The target is an ABM domain-containing protein with the sequence: MYMVIRKYTRVRSVADAARRAKSGIGQILRQSPGFRSYYVLDGGDGVGVAVMIFEDRESASAANAKVLEFVQASLHDLDLGDPEIIAGEILVNIERDASSGMRCP

The starting design is a 79-residue helical minibinder: SKNLSKQENVTLNIKGTQRFLEKHEMLDPEMDKKLDELLEEVEKAGDDDKALEEISDKFEDELEVHLMKLYAEMQAAAQ

This is the structural model for those sequences.
Amino acid sequence: MYMVIRKYTRVRSVADAARRAKSGIGQILRQSPGFRSYYVLDGGDGVGVAVMIFEDRESASAANAKVLEFVQASLHDLDLGDPEIIAGEILVNIERDASSGMRCP
Amino acid sequence: SKNLSKQENVTLNIKGTQRFLEKHEMLDPEMDKKLDELLEEVEKAGDDDKALEEISDKFEDELEVHLMKLYAEMQAAAQ
């Protein structure tokens, strides 16, 4: 599995950016080949972080290109700037067992 | 910290998604009309935040259905 992290600073409203990501680029990514997970988090002090997880590097690279195009088409008014990008193969993946999680029965 | 209104945020999100779908040849006439109708609803809603939230939810639902249909069609065409 492959993770891409996009960190933005000086985001005017991380909440507004997250709302748009959920109903726009988030849905596009969800339907993309190799999609696993997408998160947008508030880092505080105008810091927003998007995390994408895909099955492989090729799928993650294609998804990263879609995000860039979507930002240009939909998010240019938020003036997000160029993100700091950290990407790599996931070497350790430990998940809660879905059948034994806090969600029951 | 210049905040856009909720109406402006919803409008830009719908319009930006419409342009993205068009650029990637993922927009058909049915979906294009649905998005235009949602934009008309946003304009009529003005500053009614409850109405704008309902329109945003409807937009998310319509987009999900459309993208699921496109994915299924692309899978079938690959046969």

The site is a mostly helical face of the target. One stretch carries Arg20, Gly24, Gln27, Ile28, Arg30 and Gln31, and another carries Lys66, Glu69, Phe70 and Ser74 through Asp77. All structures and outcomes here come from computed predictions, not from measurement.

## Mutant 1: L67Q

L67Q puts a polar amide on binder helix 3. The starting design cannot be placed reliably on the target, so the contacts of its Leu67 are unknown. In this binder, the swap reduces predicted binding and is dropped. The mutant cannot be placed either, so no contact explains the loss.

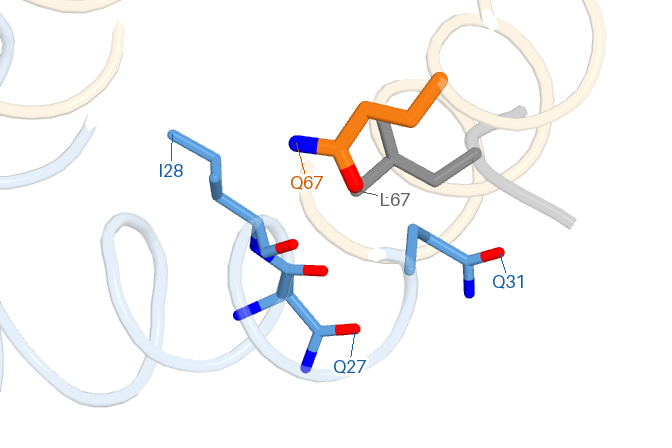
L67Q, with the old side chain in gray, the new one in orange and target Gln27, Ile28 and Gln31 in blue. These views use one predicted model apiece and draw its polar contacts as dashes; the text follows the consensus of the predictions, so the two can differ.

## Mutant 2: G16Y

G16Y adds an aromatic ring to binder helix 1, where Gly16 has no assignable contacts. If it goes ahead, the running best is expected to remain the better binder, so glycine stays. The pose is still uncertain, as is the reason.

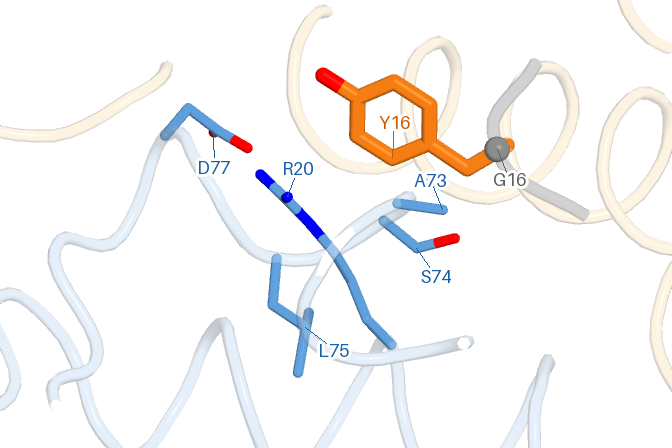
G16Y near target Arg20, Ala73, Ser74 and Leu75.

## Mutant 3: L12I

L12I moves a side-chain branch closer to the backbone in helix 1, where binder Leu12 has no known partners. With it in place, the binder is predicted to bind better, and the swap is kept. A defined pose emerges, with Ile12 against target Arg20 and Ser74. Its shape may help seat the helix in this arrangement.

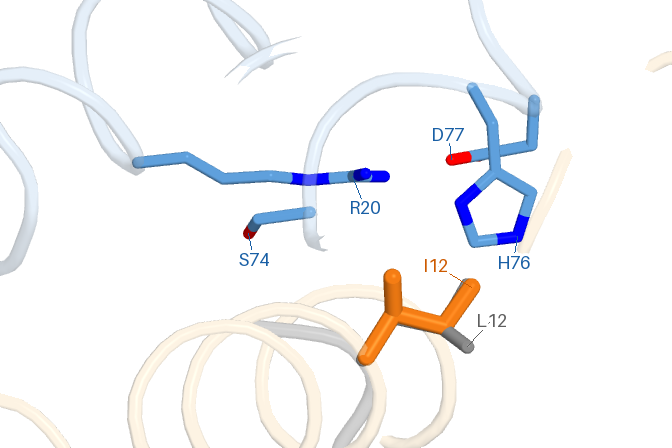
L12I near target Arg20, Ser74, His76 and Asp77.

## Mutant 4: K2P/F20M/E64L

Binder Lys2, in a loop, makes a backbone hydrogen bond with target Arg12. Phe20 on helix 1 nestles among target Ile28, Lys66, Glu69 and Phe70, and Glu64 on helix 3 forms a salt bridge with target Arg30. Together, the swaps greatly worsen modelled binding and are discarded. No reliable pose survives. Losing the Phe20 ring could matter, but the effects cannot be separated.

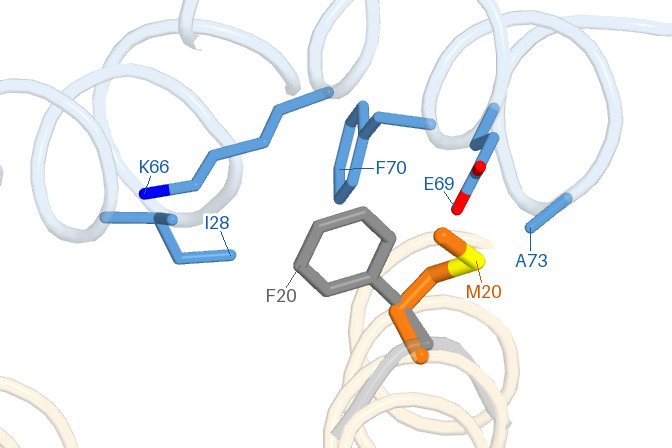
F20M overlaid on the earlier pose, with target Ile28, Lys66, Glu69 and Phe70.

## Mutant 5: L67H

Binder Leu67 lies against target Gln27, Ile28 and Gln31. The L67H mutant, set against the running best, is predicted to be a far weaker binder, and its placement becomes uncertain. Since glutamine also fared poorly, the position probably needs a nonpolar side chain. Leucine stays.

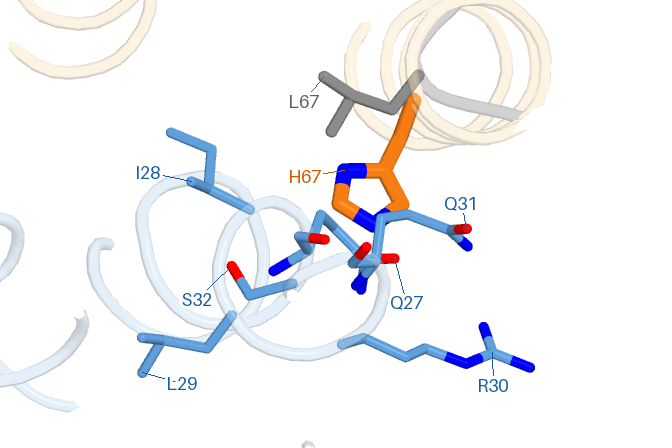
L67H overlaid on the earlier pose, with target Gln27, Ile28 and Gln31.

## Mutant 6: N13Q/F20D/L63Q

Binder Asn13 hydrogen bonds to the target's Arg20 backbone and to Ser74. Phe20 covers the patch around target Ile28 and Phe70, while Leu63 on helix 3 meets target Gly24 and Gln27. In this binder, the combination sharply reduces predicted binding and is dropped. The complex loses definition, perhaps because two hydrophobic contacts turn polar, though no swap can be singled out.

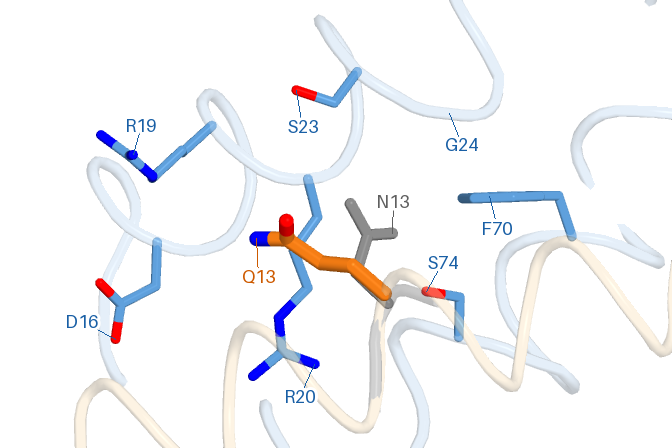
N13Q overlaid on the earlier pose, with target Arg20, Ser23 and Ser74.

## Mutant 7: N9K

Binder Asn9 on helix 1 hydrogen bonds to target Asp16 and Arg20. If N9K goes ahead, the running best is expected to be much the better binder, so the swap is set aside. The mutant has no dependable pose. In the current arrangement, lysine would probably forfeit the amide's bonds and bring positive charge near target Arg20.

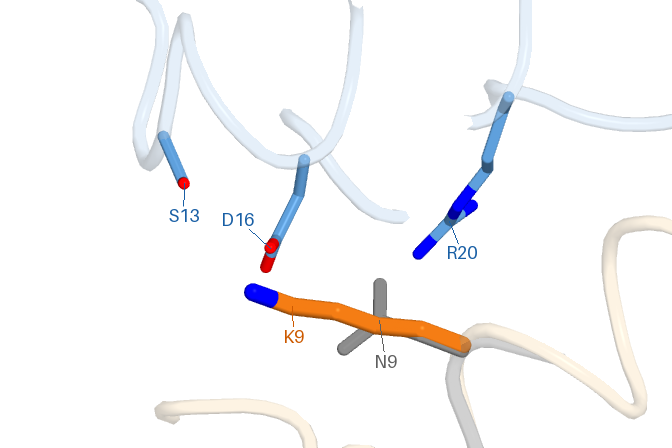
N9K overlaid on the earlier pose, with target Ser13, Asp16 and Arg20.

## Mutant 8: F20L/E64Y/Y71L

These swaps alter binder Phe20, on the target's Ile28 and Phe70 patch, Glu64, paired with target Arg30, and Tyr71, which grazes target Gln31. With them in place, the binder is predicted to bind far worse, and none is kept. New contacts cannot be assigned. Removal of Phe20 is again a suspect, although this mutant does not isolate it.

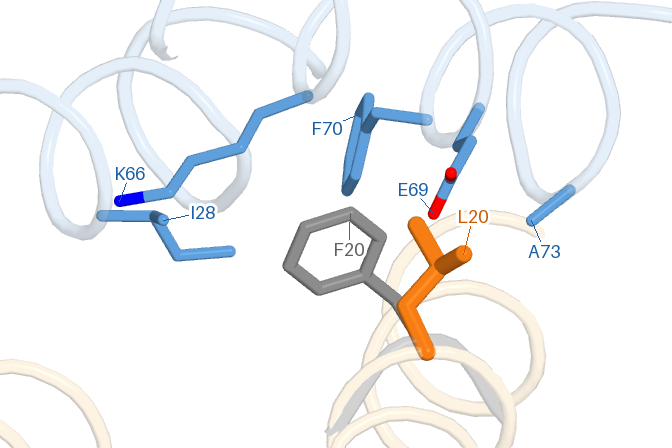
F20L overlaid on the earlier pose, with target Ile28, Lys66, Glu69 and Phe70.

## Mutant 9: E64G

Consider E64G, which removes the binder's salt bridge to target Arg30. It improves modelled binding and joins the running best. Gly64 only brushes target Gln27 and Gln31, so its contacts do not explain the gain. The salt bridge appears dispensable, a reminder that an attractive-looking charge pair need not be a net benefit.

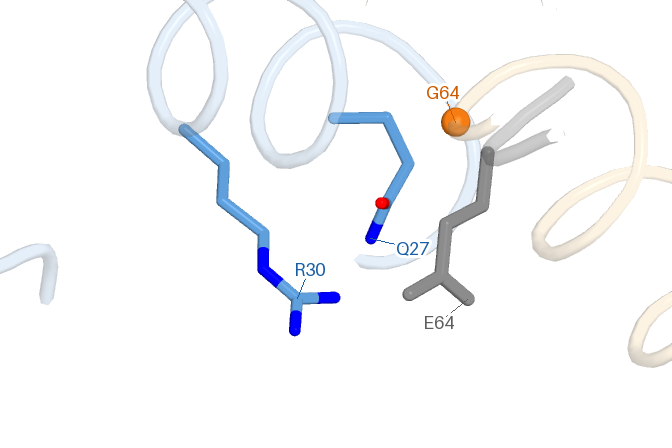
E64G near target Gln27 and Arg30.

## Mutant 10: E60G

Binder Glu60 on helix 3 forms a salt bridge with target Lys22, rests against target Ser23 and hydrogen bonds to target Gln27. The E60G mutant is a weaker predicted binder than the running best and is dropped. Gly60 has no stable partner, and the pose shifts: helix 1 gains contacts with target His76, while bonds to target Arg12 and Asp16 disappear. A side chain here probably helps brace helix 3.

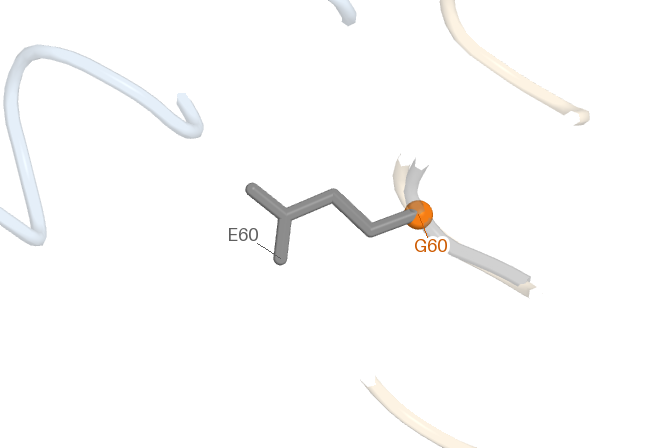
E60G, with the previous binder overlaid on the new pose and no target residue close enough to draw.

## Mutant 11: N13Q

N13Q lengthens by one methylene the binder amide that bonds to the target's Arg20 backbone and Ser74. In this binder, that swap alone greatly reduces predicted binding, so Asn13 stays. No trustworthy pose remains. Because the functional group is unchanged, the hydrogen bonds probably depend on asparagine's exact reach.

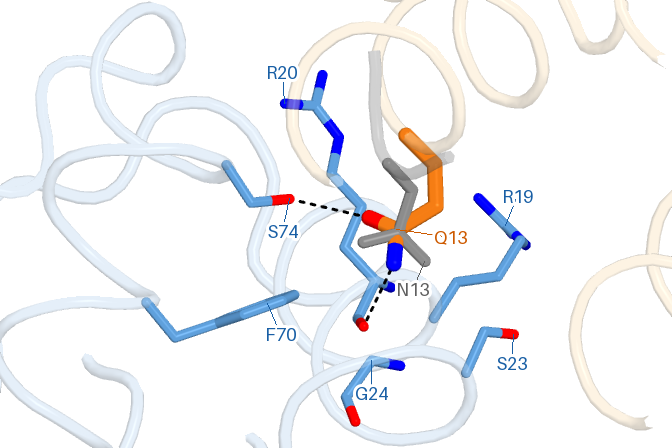
N13Q near target Arg20, Phe70 and Ser74.

## Mutant 12: H24E

Binder His24 on helix 1 lightly contacts target Glu69. If H24E goes ahead, the running best is expected to be roughly matched, and histidine is retained. Glu24 sits near the like charge of target Glu69, while binder Glu60 gains a hydrogen bond to target Ser23. These effects may be small or may cancel.

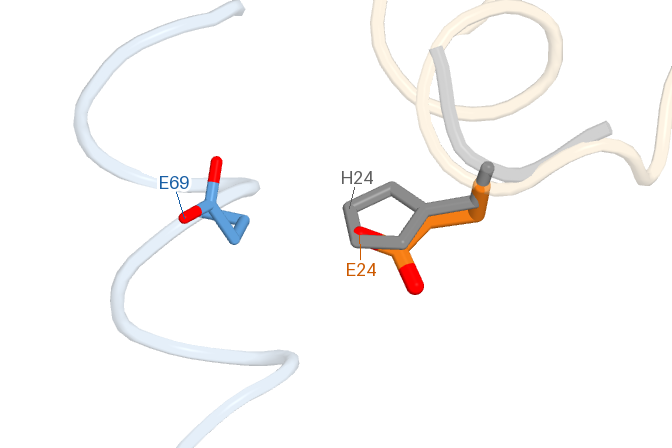
H24E beside target Glu69.

## Mutant 13: F20A

F20A removes the binder ring lying among target Ile28, Lys66, Glu69 and Phe70. With it in place, the binder is predicted to bind far worse, and Phe20 stays. The mutant cannot be positioned with confidence. A methyl group presumably leaves this patch uncovered, consistent with the losses in every combination that replaced Phe20.

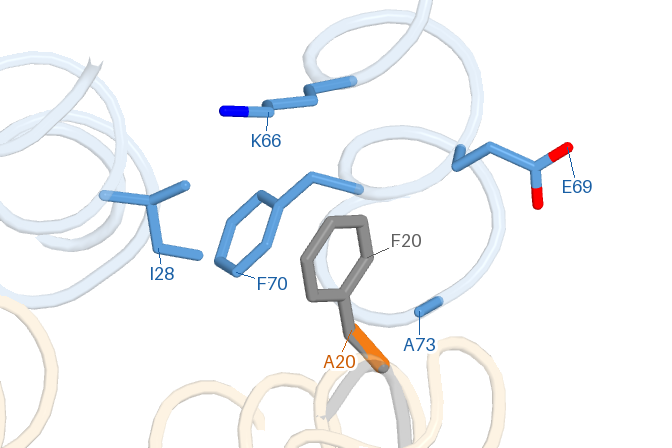
F20A overlaid on the earlier pose, with target Ile28, Lys66, Glu69 and Phe70.

## Mutant 14: L63F

Consider L63F, which enlarges the binder side chain facing target Gly24 and Gln27. It severely worsens modelled binding and is discarded. The pose becomes unreliable. A target glycine lets a neighbouring helix approach closely, and the space may fit leucine but not a rigid ring.

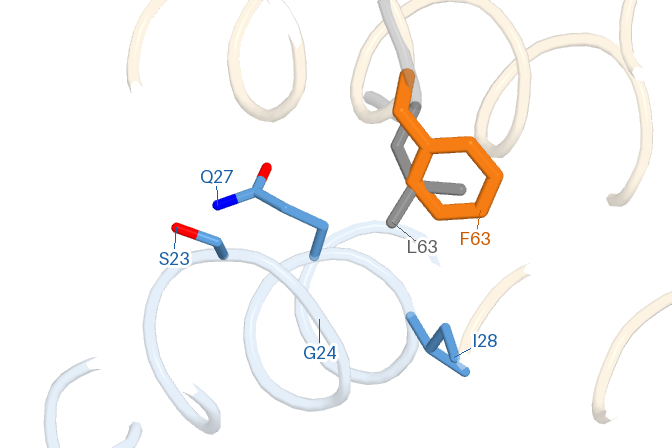
L63F overlaid on the earlier pose, with target Ser23, Gly24, Gln27 and Ile28.

## Mutant 15: N9R

N9R replaces the binder amide bonded to target Asp16 and Arg20. Set against the running best, this mutant is a weaker predicted binder and is dropped. Arg9 finds no lasting partner. In a shifted pose, binder Thr17 bonds to target Ser74 and binder Glu60 pairs with target Arg20, which binder Ile12 no longer touches. As with lysine, a long cation seems ill suited to the existing arrangement.

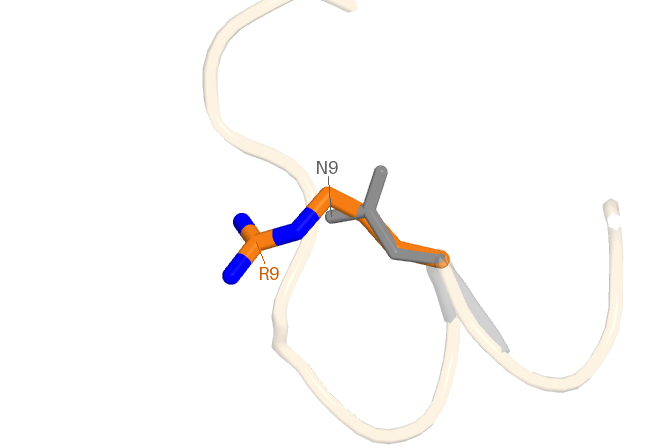
N9R, with the previous binder overlaid on the new pose and no target residue close enough to draw.

## Mutant 16: Y71S

Binder Tyr71 on helix 3 now rests on target Gln31. In this binder, Y71S leaves predicted binding about the same, and tyrosine is retained. Ser71 only skims target Gln31, suggesting that the ring contributes little at this edge of the interface.

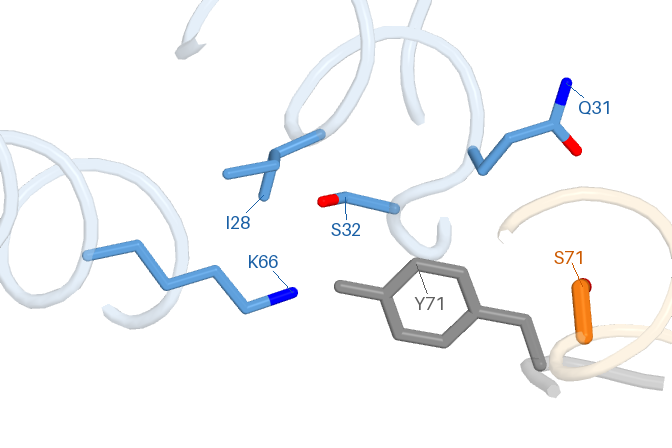
Y71S near target Ile28, Gln31 and Ser32.

## Mutant 17: N9K/I12L/E60F

Binder Asn9 bonds to target Asp16 and Arg20, Ile12 touches target Arg20 and Ser74, and Glu60 engages target Lys22, Ser23 and Gln27. If these swaps go ahead, the running best is expected to be outperformed, so all are carried forward, restoring the original Leu12.

The pose shifts. Lys9 meets target Asp77, Leu12 meets target His76, and Phe60 lies against target Arg20 and Leu75. Binder Asn13 trades the backbone of target Arg20 for that of Ser74 and Leu75, and binder Lys2 releases target Arg12. Lysine was harmful alone and leucine previously trailed isoleucine, so their value probably depends on their new surroundings. No single swap can take the credit.

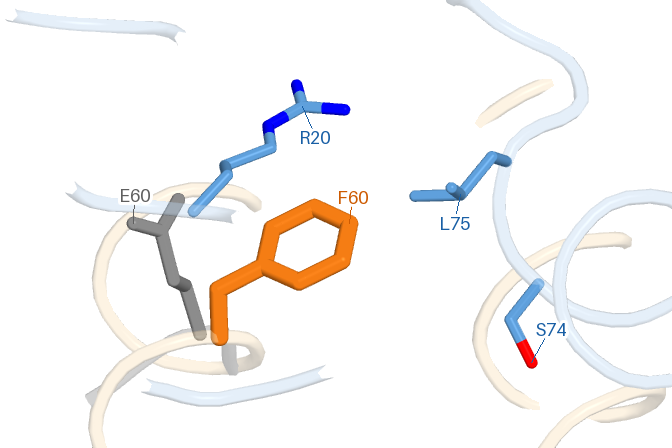
E60F, with the previous binder overlaid on the new pose, near target Arg20, Ser74 and Leu75.

## Mutant 18: F60W

F60W enlarges the binder ring that contacts target Arg20 and Leu75. With it in place, the binder is predicted to bind better, and the swap is kept. Trp60 retains both partners and also reaches target Phe70. The broader indole probably buries more nonpolar surface, outweighing a lost hydrogen bond between binder Asn13 and the target's Leu75 backbone.

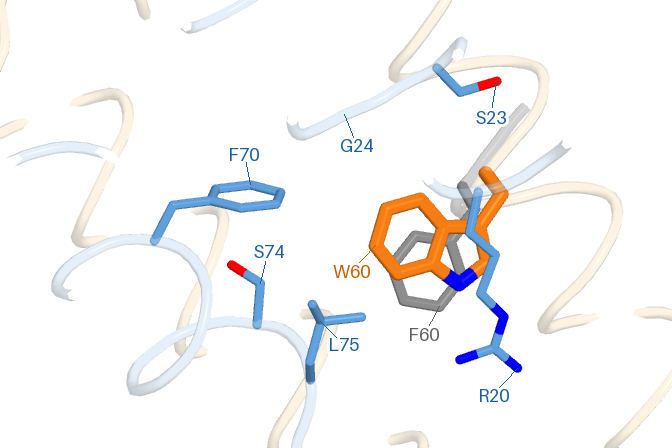
F60W near target Arg20, Phe70 and Leu75.

## Mutant 19: E53N/S56I/M68K

Consider E53N/S56I/M68K on binder helix 3, where Glu53 has no consistent partner, Ser56 grazes target Arg20 and Met68 lies against target Gln27. The set improves modelled binding and is kept. Asn53 still lacks a partner, Ile56 lightly touches target Arg20 and Asp77, and Lys68 stays on target Gln27. Elsewhere, binder Asn13 regains its bond to the target's Leu75 backbone, and binder His24 and Leu67 settle against target Glu69 and Gly24, respectively. The benefit may be indirect and cannot be assigned to one swap.

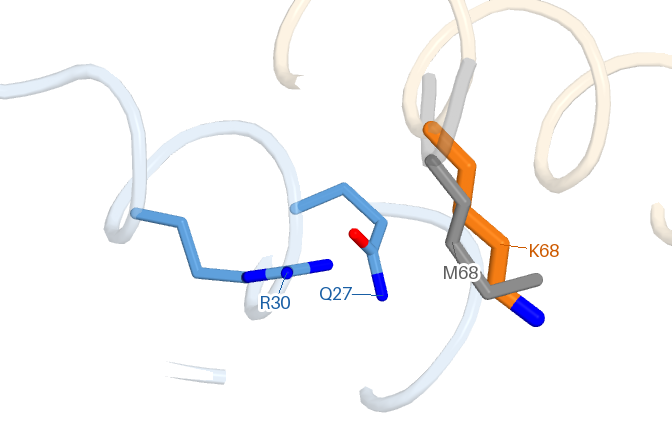
M68K near target Gln27 and Arg30.

## The resulting design

The best design overall is mutant 19, which carries N9K/E53N/S56I/E60W/E64G/M68K relative to the start: SKNLSKQEKVTLNIKGTQRFLEKHEMLDPEMDKKLDELLEEVEKAGDDDKALNEIIDKFWDELGVHLKKLYAEMQAAAQ

Its interface is modelled with confidence, and it is predicted to bind far better than the starting design.

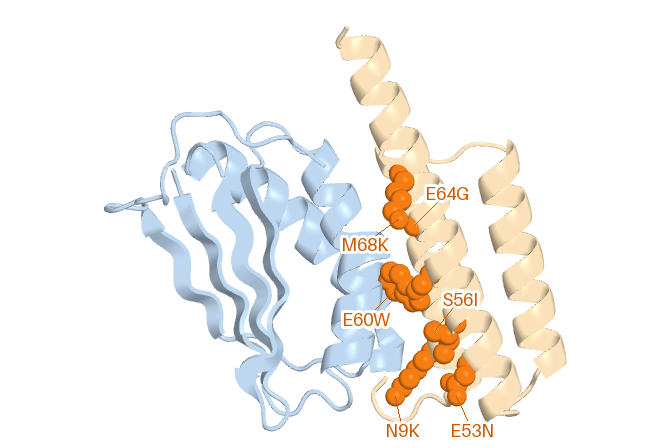
The final complex, with the target in pale blue, the binder in pale orange and side chains that differ from the start as orange spheres.

On binder helix 1, the predictions favor an aromatic Phe20 against target Ile28, Lys66, Glu69 and Phe70, and a short amide at Asn13, which bonds to the target backbone from Ser74 to His76 and to Asp77. Around these anchors, binder Thr17 bonds to target Ser74, and binder Lys23 and His24 engage target Glu69. Binder Lys9 and Leu12 cover target His76 and Asp77, but are favored only in the shifted pose that accompanies an aromatic residue 60.

On binder helix 3, they favor a large aromatic at position 60, with tryptophan spanning target Arg20, Phe70 and Leu75. They also favor leucines at 63 and 67, the first against target Phe70 and the second against target Gly24 and Gln27. Binder position 64 needs no salt bridge, and positions 24 and 71 each tolerate a swap in the earlier pose.

The predictions argue against shrinking binder Phe20, lengthening Asn13, stripping the side chain from position 60, enlarging Leu63, making Leu67 polar, or placing a long cation at position 9 on its own.